# An antibody Fv at the surface of a DUF952 protein

## The starting interface

The starting design was an antibody Fv set against a DUF952 domain-containing protein from Chitinophagaceae, with its heavy CDR3 and light CDR1 meeting over one stretch of the target. All structures and outcomes described here were predicted by computation, and none was measured.

Target sequence: MIYHVLKKADWENALQQGVYKPASLSTEGFIHASKATQVAGVLQRYFKNEKDLLLLHINEHALLEPFTYEFSESVNDEFPHIFGPMNLDAVINVEPI

Starting design: VH: QVQLVQSGAEVKKPGSSVKVSCKASGGTLDYPLFSWVRQAPGQGLEWMGWILLLNGRTNYAQKFQGRVIITADESSNTAYMELNSLKSEDTAVYYCAKNSILENKKTGSYSDAGLGIWGQGTMVTVSS VL: DIVLTQTPLSLPVSLGDQASISCRSSQSFLYKKRNKFLHWYLQKPGQSPKLLIYKVSDRASGVPDRFSGSGSGTDFTLKISRVEAEDLGVYFCSQLLRRNRTTFGAGTKLELK

Modelled complex:
Amino acid sequence: MIYHVLKKADWENALQQGVYKPASLSTEGFIHASKATQVAGVLQRYFKNEKDLLLLHINEHALLEPFTYEFSESVNDEFPHIFGPMNLDAVINVEPI
Amino acid sequence: QVQLVQSGAEVKKPGSSVKVSCKASGGTLDYPLFSWVRQAPGQGLEWMGWILLLNGRTNYAQKFQGRVIITADESSNTAYMELNSLKSEDTAVYYCAKNSILENKKTGSYSDAGLGIWGQGTMVTVSS
Amino acid sequence: DIVLTQTPLSLPVSLGDQASISCRSSQSFLYKKRNKFLHWYLQKPGQSPKLLIYKVSDRASGVPDRFSGSGSGTDFTLKISRVEAEDLGVYFCSQLLRRNRTTFGAGTKLELK
Repeated sequence: MIYHVLKKADWENALQQGVYKPASLSTEGFIHASKATQVAGVLQRYFKNEKDLLLLHINEHALLEPFTYEFSESVNDEFPHIFGPMNLDAVINVEPI
Repeated sequence: QVQLVQSGAEVKKPGSSVKVSCKASGGTLDYPLFSWVRQAPGQGLEWMGWILLLNGRTNYAQKFQGRVIITADESSNTAYMELNSLKSEDTAVYYCAKNSILENKKTGSYSDAGLGIWGQGTMVTVSS
Repeated sequence: DIVLTQTPLSLPVSLGDQASISCRSSQSFLYKKRNKFLHWYLQKPGQSPKLLIYKVSDRASGVPDRFSGSGSGTDFTLKISRVEAEDLGVYFCSQLLRRNRTTFGAGTKLELK
């Protein structure tokens, strides 16, 4: 199980489009994801004082694009990255946070 | 450990169809993506397509589009590959394989690793 | 579609030799860093293919350290430091593409002289 924090509006747009394509695909080549233990740190580093956030629970076995863990020097830890648009059927749960 | 067991060898006439089964058993059957790959005698590997077991979504290689039908029965953890309008060049061993997620033992991290688990193969012979 | 070109197609060796097999991709990938999903399979005589190396250089479980993978961009190499009899067979490179589509190289047969 891997996780992804996004704004509610971005999830609503993904539902309308039938696929999730965040800007990071164009700018970095992948979607950022997290282990369960990394979510709190992601919220503090990148989403401090942000409202209307959702936590996606993603079954990595159901992804249609490949993923791997990559090292982040700024955080000194490895994070899962998804190398393509995310199919919504890989999302098991959507949790308000 | 997950094991993939395929149906037995078949001999078919040109113009007919074949349906090969692949049953997954053992371990945690949480691998929803099944691929089919064939190998003609003395030849290389040729990817035919996959099915997402979770909801029946498929993706076919262009060469087989319109002739191949991949299906699954989630209740029995069985995938099927049907190839229609058989020709002599369809004589091959047909493999099912599961996409795998593997752990790097040094780091504890997981990643996509391609086709990590393969069935034993099913010989399909097309002859008049 | 991406074509994987393996060289050589046949590699005769003596036991104990070093062996080197090349895999070249016809083009780079749409999303950056996708070239890391380059895998190697070994098919021993009479057997199904078996995953040997994944993500260019990571050995699958039970694969001896005499096997090593390297490469980047469009050029990838599998090396065997000292060939053993159990290493004989056909080696395939493979790439995961968009939507987990898969392509294979034509194979390299590692065989005794």

Numbering runs sequentially along each chain. Antibody residues are labelled heavy or light, and all others belong to the target.

Heavy Asp112 hydrogen-bonded to the backbone of target Phe67, while light Phe37 rested against Pro66, Phe67, Thr68 and Phe83. Heavy Ile101 lay against Glu60, His61 and Phe67. Salt bridges joined heavy Arg57 to Asp89, light Arg34 and light Arg98 to Glu65, and light Lys36 to Glu70. Each round was compared with the working design, the best obtained up to that point.

## The heavy-chain loops and their neighbors

Round 1 combined heavy L54K with light L96V and ranked lower than the start. The lysine gained a hydrogen bond to the backbone of target Asp89, but the shorter valine only grazed Pro66, where leucine had packed. Heavy Leu52 also lost its contact with Ala62, so lost packing may have outweighed the new bond.

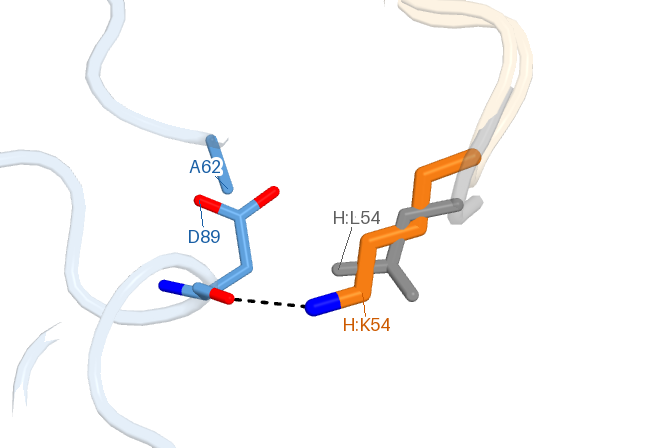
Heavy L54K is shown near target Ala62 and Asp89, with the old side chain gray, the new one orange and target residues blue. Each close-up shows one of several predicted models, with close polar atoms joined by dashes; a bond that most other predictions lack is treated as absent in the text.

Heavy N55E and heavy D112N, paired in round 2, were computed to be unfavorable. Heavy Asn55 had hydrogen-bonded to target Asp89, whereas glutamate placed one negative charge beside another. Heavy Asn112 kept the aspartate's contacts, making that repulsion the likelier cause.

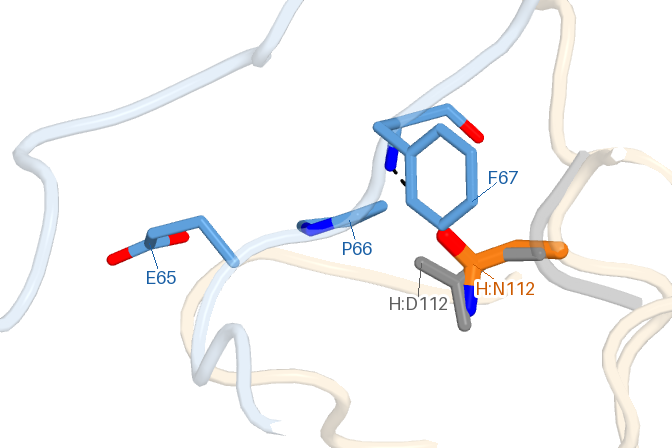
Heavy D112N is shown with target Glu65, Pro66 and Phe67.

Round 3 introduced heavy S109H, Y110R and D112N with light R34S; it scored above the start and became the working design. Where heavy Tyr110 had only brushed the target, arginine formed a salt bridge with Glu60 and lay against Phe67. Heavy His109 kept the serine's hydrogen bond to Glu78 and added one to Lys35, and heavy Asn112 preserved the backbone pairing. Light Ser34 gave up the arginine's contacts with Glu65, Pro66 and Phe83. The new salt bridge was a plausible source of the gain, although it was not tested alone.

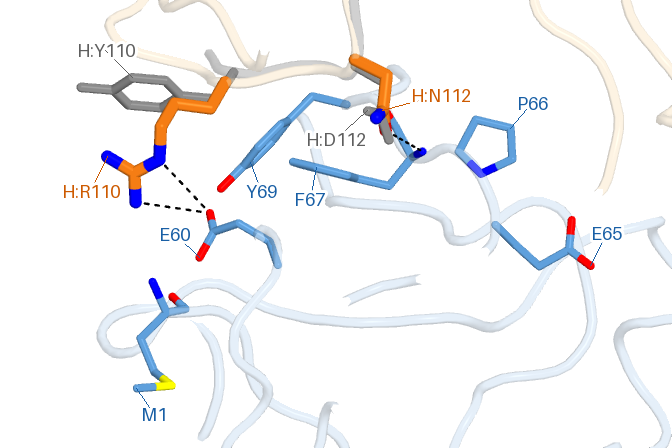
Heavy D112N and Y110R are shown with target residues including Glu60, Pro66, Phe67 and Tyr69.

With heavy Y31S, R57K and I101L and light K55S, the round 4 design was less likely to bind, by the model. The heavy-chain replacements kept much the same contacts as their predecessors, including the salt bridge to target Asp89. Light Ser55, however, no longer reached Thr68, to which the lysine had hydrogen-bonded, and heavy Arg110 slipped off Phe67. Either loss may have contributed.

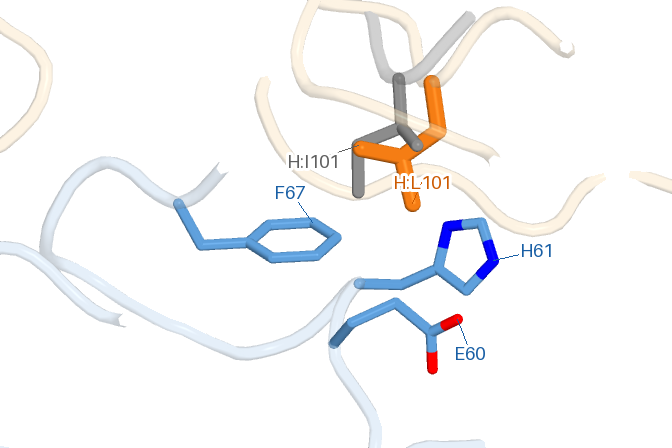
Heavy I101L is shown with target Glu60, His61 and Phe67.

## Light CDR1, heavy CDR3 and the Phe67 strand

Light K33R and F37E, in round 5, ranked far lower than the working design. The arginine gained a salt bridge to target Glu70 and packing against Phe30 and Phe83. The glutamate retained only Pro66 from the patch that phenylalanine had covered, and heavy Asn112 lost its backbone pairing with Phe67. A charge on this largely nonpolar surface probably unsettled the neighboring heavy loop as well.

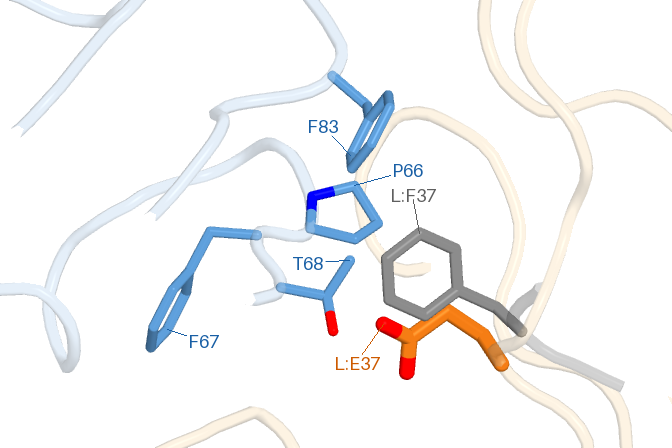
Light F37E is shown with target Pro66, Phe67, Thr68 and Phe83.

Round 6 tested light Y31A alone, which scored about level with the working design and was not kept. The tyrosine had rested on target Gly29, and alanine made no lasting contact, suggesting that the ring contributed little.

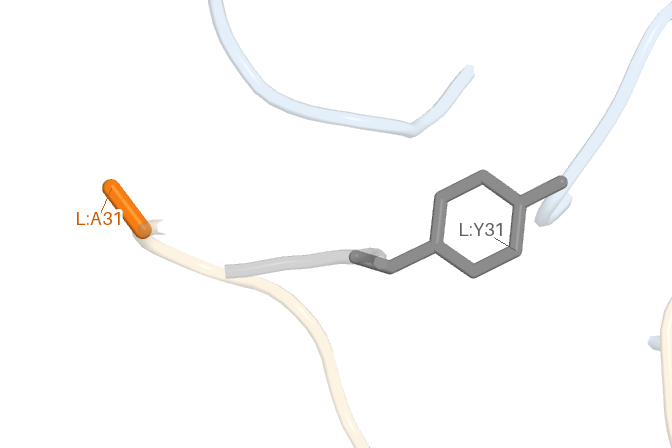
Light Y31A is shown with the old binder laid onto the new pose and no target residue near enough to draw.

In round 7, heavy T28I with heavy H109K left the ranking essentially unchanged, and neither was retained. Heavy position 28 stayed clear of the target. Lysine traded the histidine's hydrogen bonds to Lys35 and Glu78 for a salt bridge to Glu78, while still lying against Tyr69.

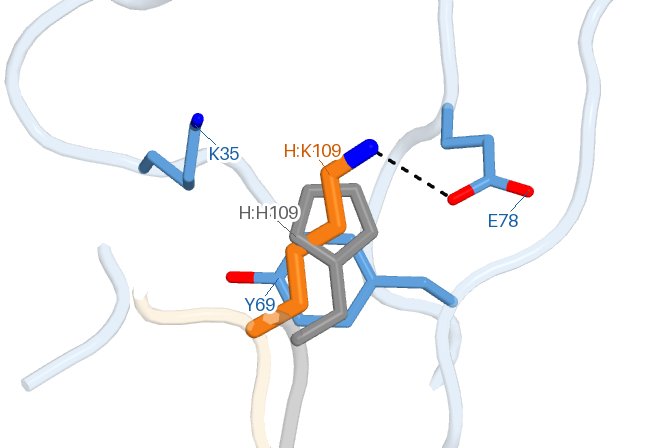
Heavy H109K is shown with target Lys35, Tyr69 and Glu78.

Round 8, the reversion heavy H109S, was likewise computed to be neutral, so histidine stayed. Serine lacked the bond to target Lys35 but still met Tyr69 and Glu78, and heavy Arg110 and heavy Ser111 gained hydrogen bonds to the strand. The histidine therefore seemed unlikely to account for the gain in round 3.

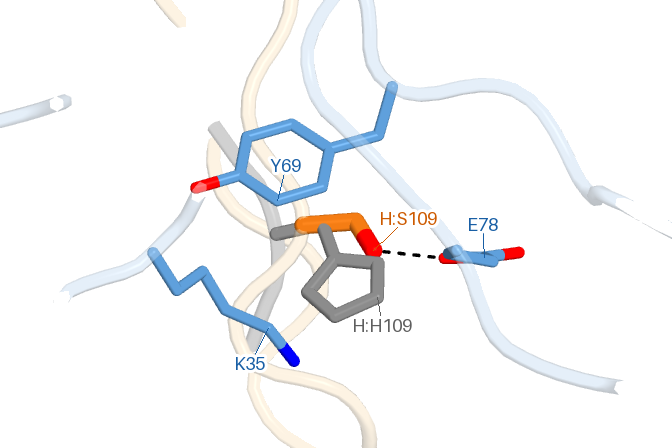
Heavy H109S is shown with target Lys35, Tyr69 and Glu78.

Round 9 brought together heavy P32N and R57Y with light K32H and F37Y, and scored far below the working design. Heavy Asn32 largely lost the proline's contact with target His61, and heavy Tyr57 lost the salt bridge to Asp89. Light His32 gained contacts with Phe30, Glu70 and Phe83. Light Tyr37 hydrogen-bonded to the strand's backbone but no longer packed against Phe67, and light Asn100 lost its backbone pairing with Leu64. The hydroxyl may have fitted this patch poorly, though no single mutation could be blamed.

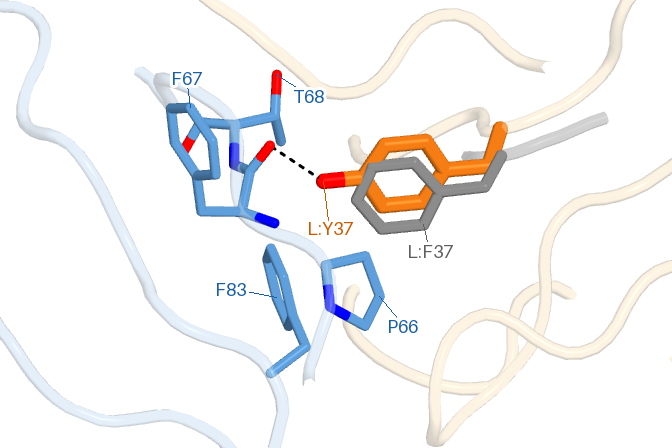
Light F37Y is shown with target Pro66, Phe67, Thr68 and Phe83.

Heavy N112L, the sole mutation of round 10, was computed to be strongly unfavorable. Leucine kept contact with target Pro66 but lost the hydrogen bonds to Phe67, and heavy Ile101 and heavy Arg110 also came away from that residue. Aspartate and asparagine can both hydrogen-bond through their side chains, as leucine cannot, so a short polar group here probably held the loop against the strand.

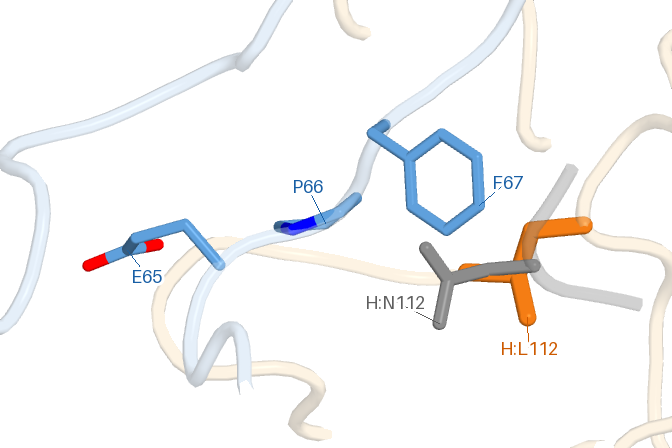
Heavy N112L is shown with target Glu65, Pro66 and Phe67.

The round 11 pair, heavy S111D and light K33V, ranked lower. Aspartate added hydrogen bonds to target Thr68 and the Tyr69 backbone, while light position 33 remained marginal. Heavy Ile101 and heavy Arg110 again left Phe67, and heavy Asn112 left Pro66, suggesting that the new bonds came at the cost of the loop's fit.

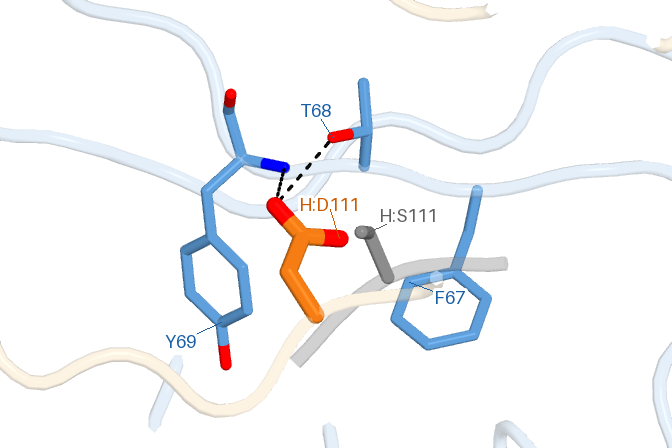
Heavy S111D is shown with target Phe67, Thr68 and Tyr69.

Light Y31N, in round 12, was about as likely to bind as the working design, by the model, and was set aside. Asparagine gave up the contact with target Gly29 and only skimmed Glu28. As with alanine, removing the ring appeared to matter little.

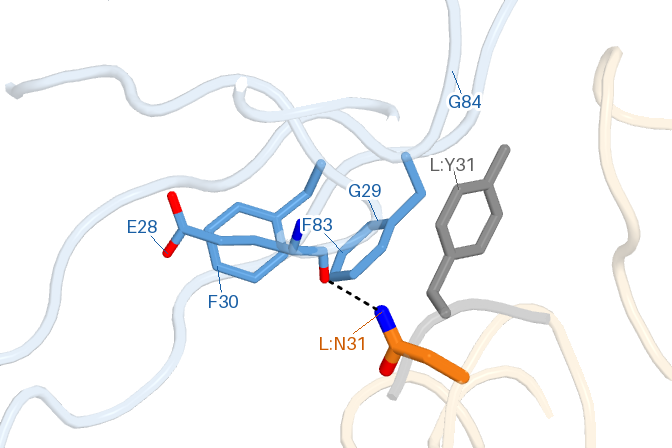
Light Y31N is shown with target residues including Glu28, Gly29 and Phe30.

## The flanks around Asp89, Glu70 and Glu60

Round 13 combined heavy R57G and I101V with light K33V and K36R, and scored below the working design. Glycine removed both the salt bridge to target Asp89 and the packing on Leu64, and heavy Val101 fell short of Glu60. Light Val33 met Phe83, and light Arg36 preserved the salt bridge to Glu70. The heavy-chain losses offered the simplest explanation.

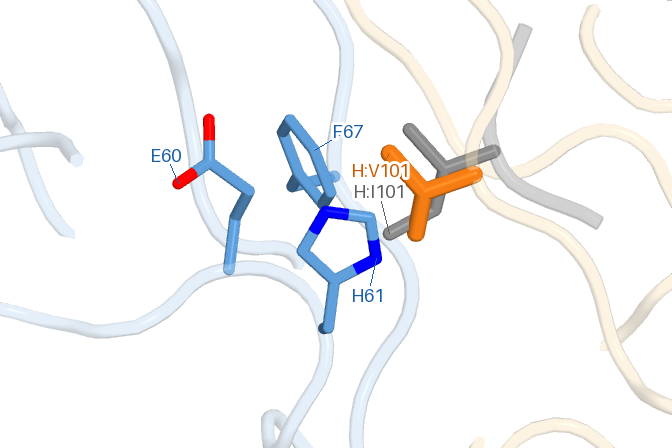
Heavy I101V is shown with target Glu60, His61 and Phe67.

Light A60L, tested by itself in round 14, ranked higher and was carried forward. Neither alanine nor leucine at this CDR2 position made steady contact with the target, so the contacts did not explain the result.

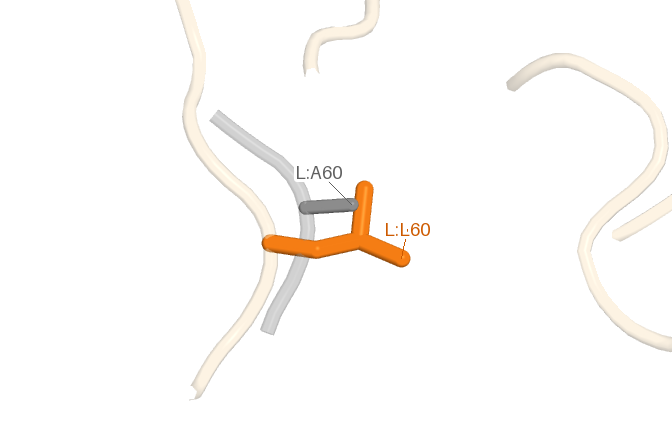
Light A60L is shown with no target residue near enough to draw.

Round 15 added heavy L52E and light K36L, which were computed to be favorable and entered the working design. Light Leu36 gave up the salt bridge to target Glu70 but packed against both Glu70 and Phe83. Heavy Glu52 replaced a leucine that scarcely met the target and brought a like charge near Asp89, while heavy Asn55 lost its hydrogen bond there. Nonpolar contact with Phe83 was the more plausible benefit, but the mutations were not separated.

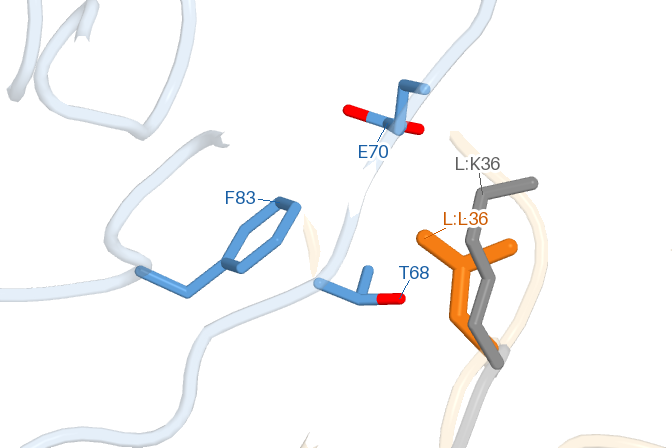
Light K36L is shown with target Thr68, Glu70 and Phe83.

In round 16, heavy N55Q, R57M and R110Y with light L30W gave a design less likely to bind, by the model. Heavy position 55 stayed marginal, and light Trp30 added Pro66 to the leucine's contact with target Phe83. Heavy Met57 and heavy Tyr110 still packed against the target but lost the salt bridges to Asp89 and Glu60, respectively, which the added packing apparently could not replace.

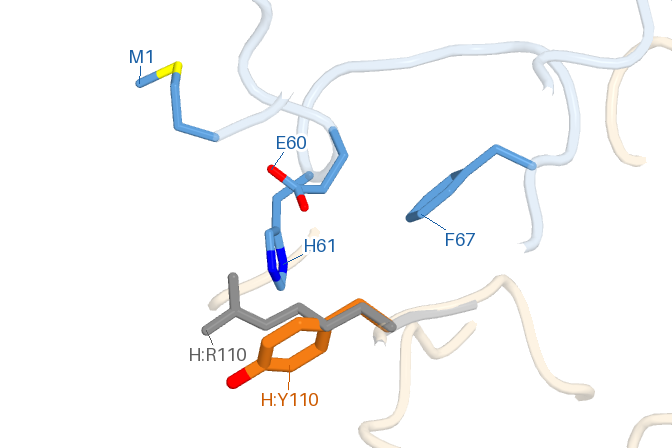
Heavy R110Y is shown with target residues including Glu60, His61 and Phe67.

## The interface as a whole

The best design was that of round 15, which ranked far higher than the start and had a confidently predicted interface. It carried heavy L52E, S109H, Y110R and D112N, and light R34S, K36L and A60L.

Final design: VH: QVQLVQSGAEVKKPGSSVKVSCKASGGTLDYPLFSWVRQAPGQGLEWMGWIELLNGRTNYAQKFQGRVIITADESSNTAYMELNSLKSEDTAVYYCAKNSILENKKTGHRSNAGLGIWGQGTMVTVSS VL: DIVLTQTPLSLPVSLGDQASISCRSSQSFLYKKSNLFLHWYLQKPGQSPKLLIYKVSDRLSGVPDRFSGSGSGTDFTLKISRVEAEDLGVYFCSQLLRRNRTTFGAGTKLELK

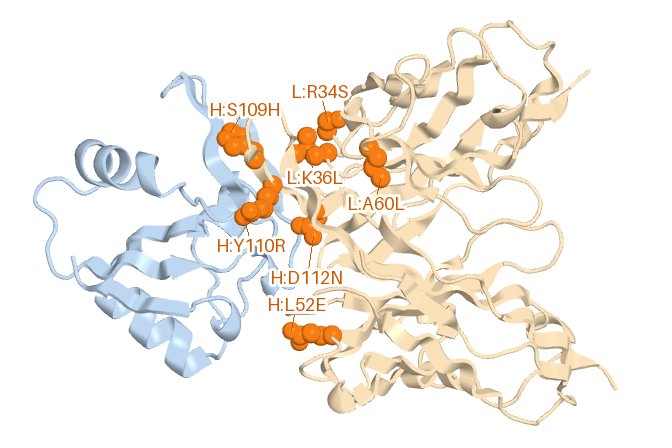
The final complex is shown with the target pale blue, the binder pale orange and the side chains that differ from the start as orange spheres.

The predictions favored a binder anchored on target Pro66, Phe67 and Thr68. The clearest preference was for a short polar side chain, asparagine or aspartate, at heavy 112. Evidence from combined mutations also supported phenylalanine at light 37, isoleucine at heavy 101 and leucine at light 36, covering the surface around Phe67 and Phe83. On the flanks, the model appeared to prefer arginines at heavy 110 and heavy 57, facing Glu60 and Asp89. Heavy 109 and light 31 tolerated varied side chains, and leucine at light 60 helped for no evident reason.

The predictions argued against leucine at heavy 112 and, less directly, against polar groups at light 37 or removal of the flanking arginines. New hydrogen bonds and salt bridges did not rescue designs that loosened their hold on target Phe67.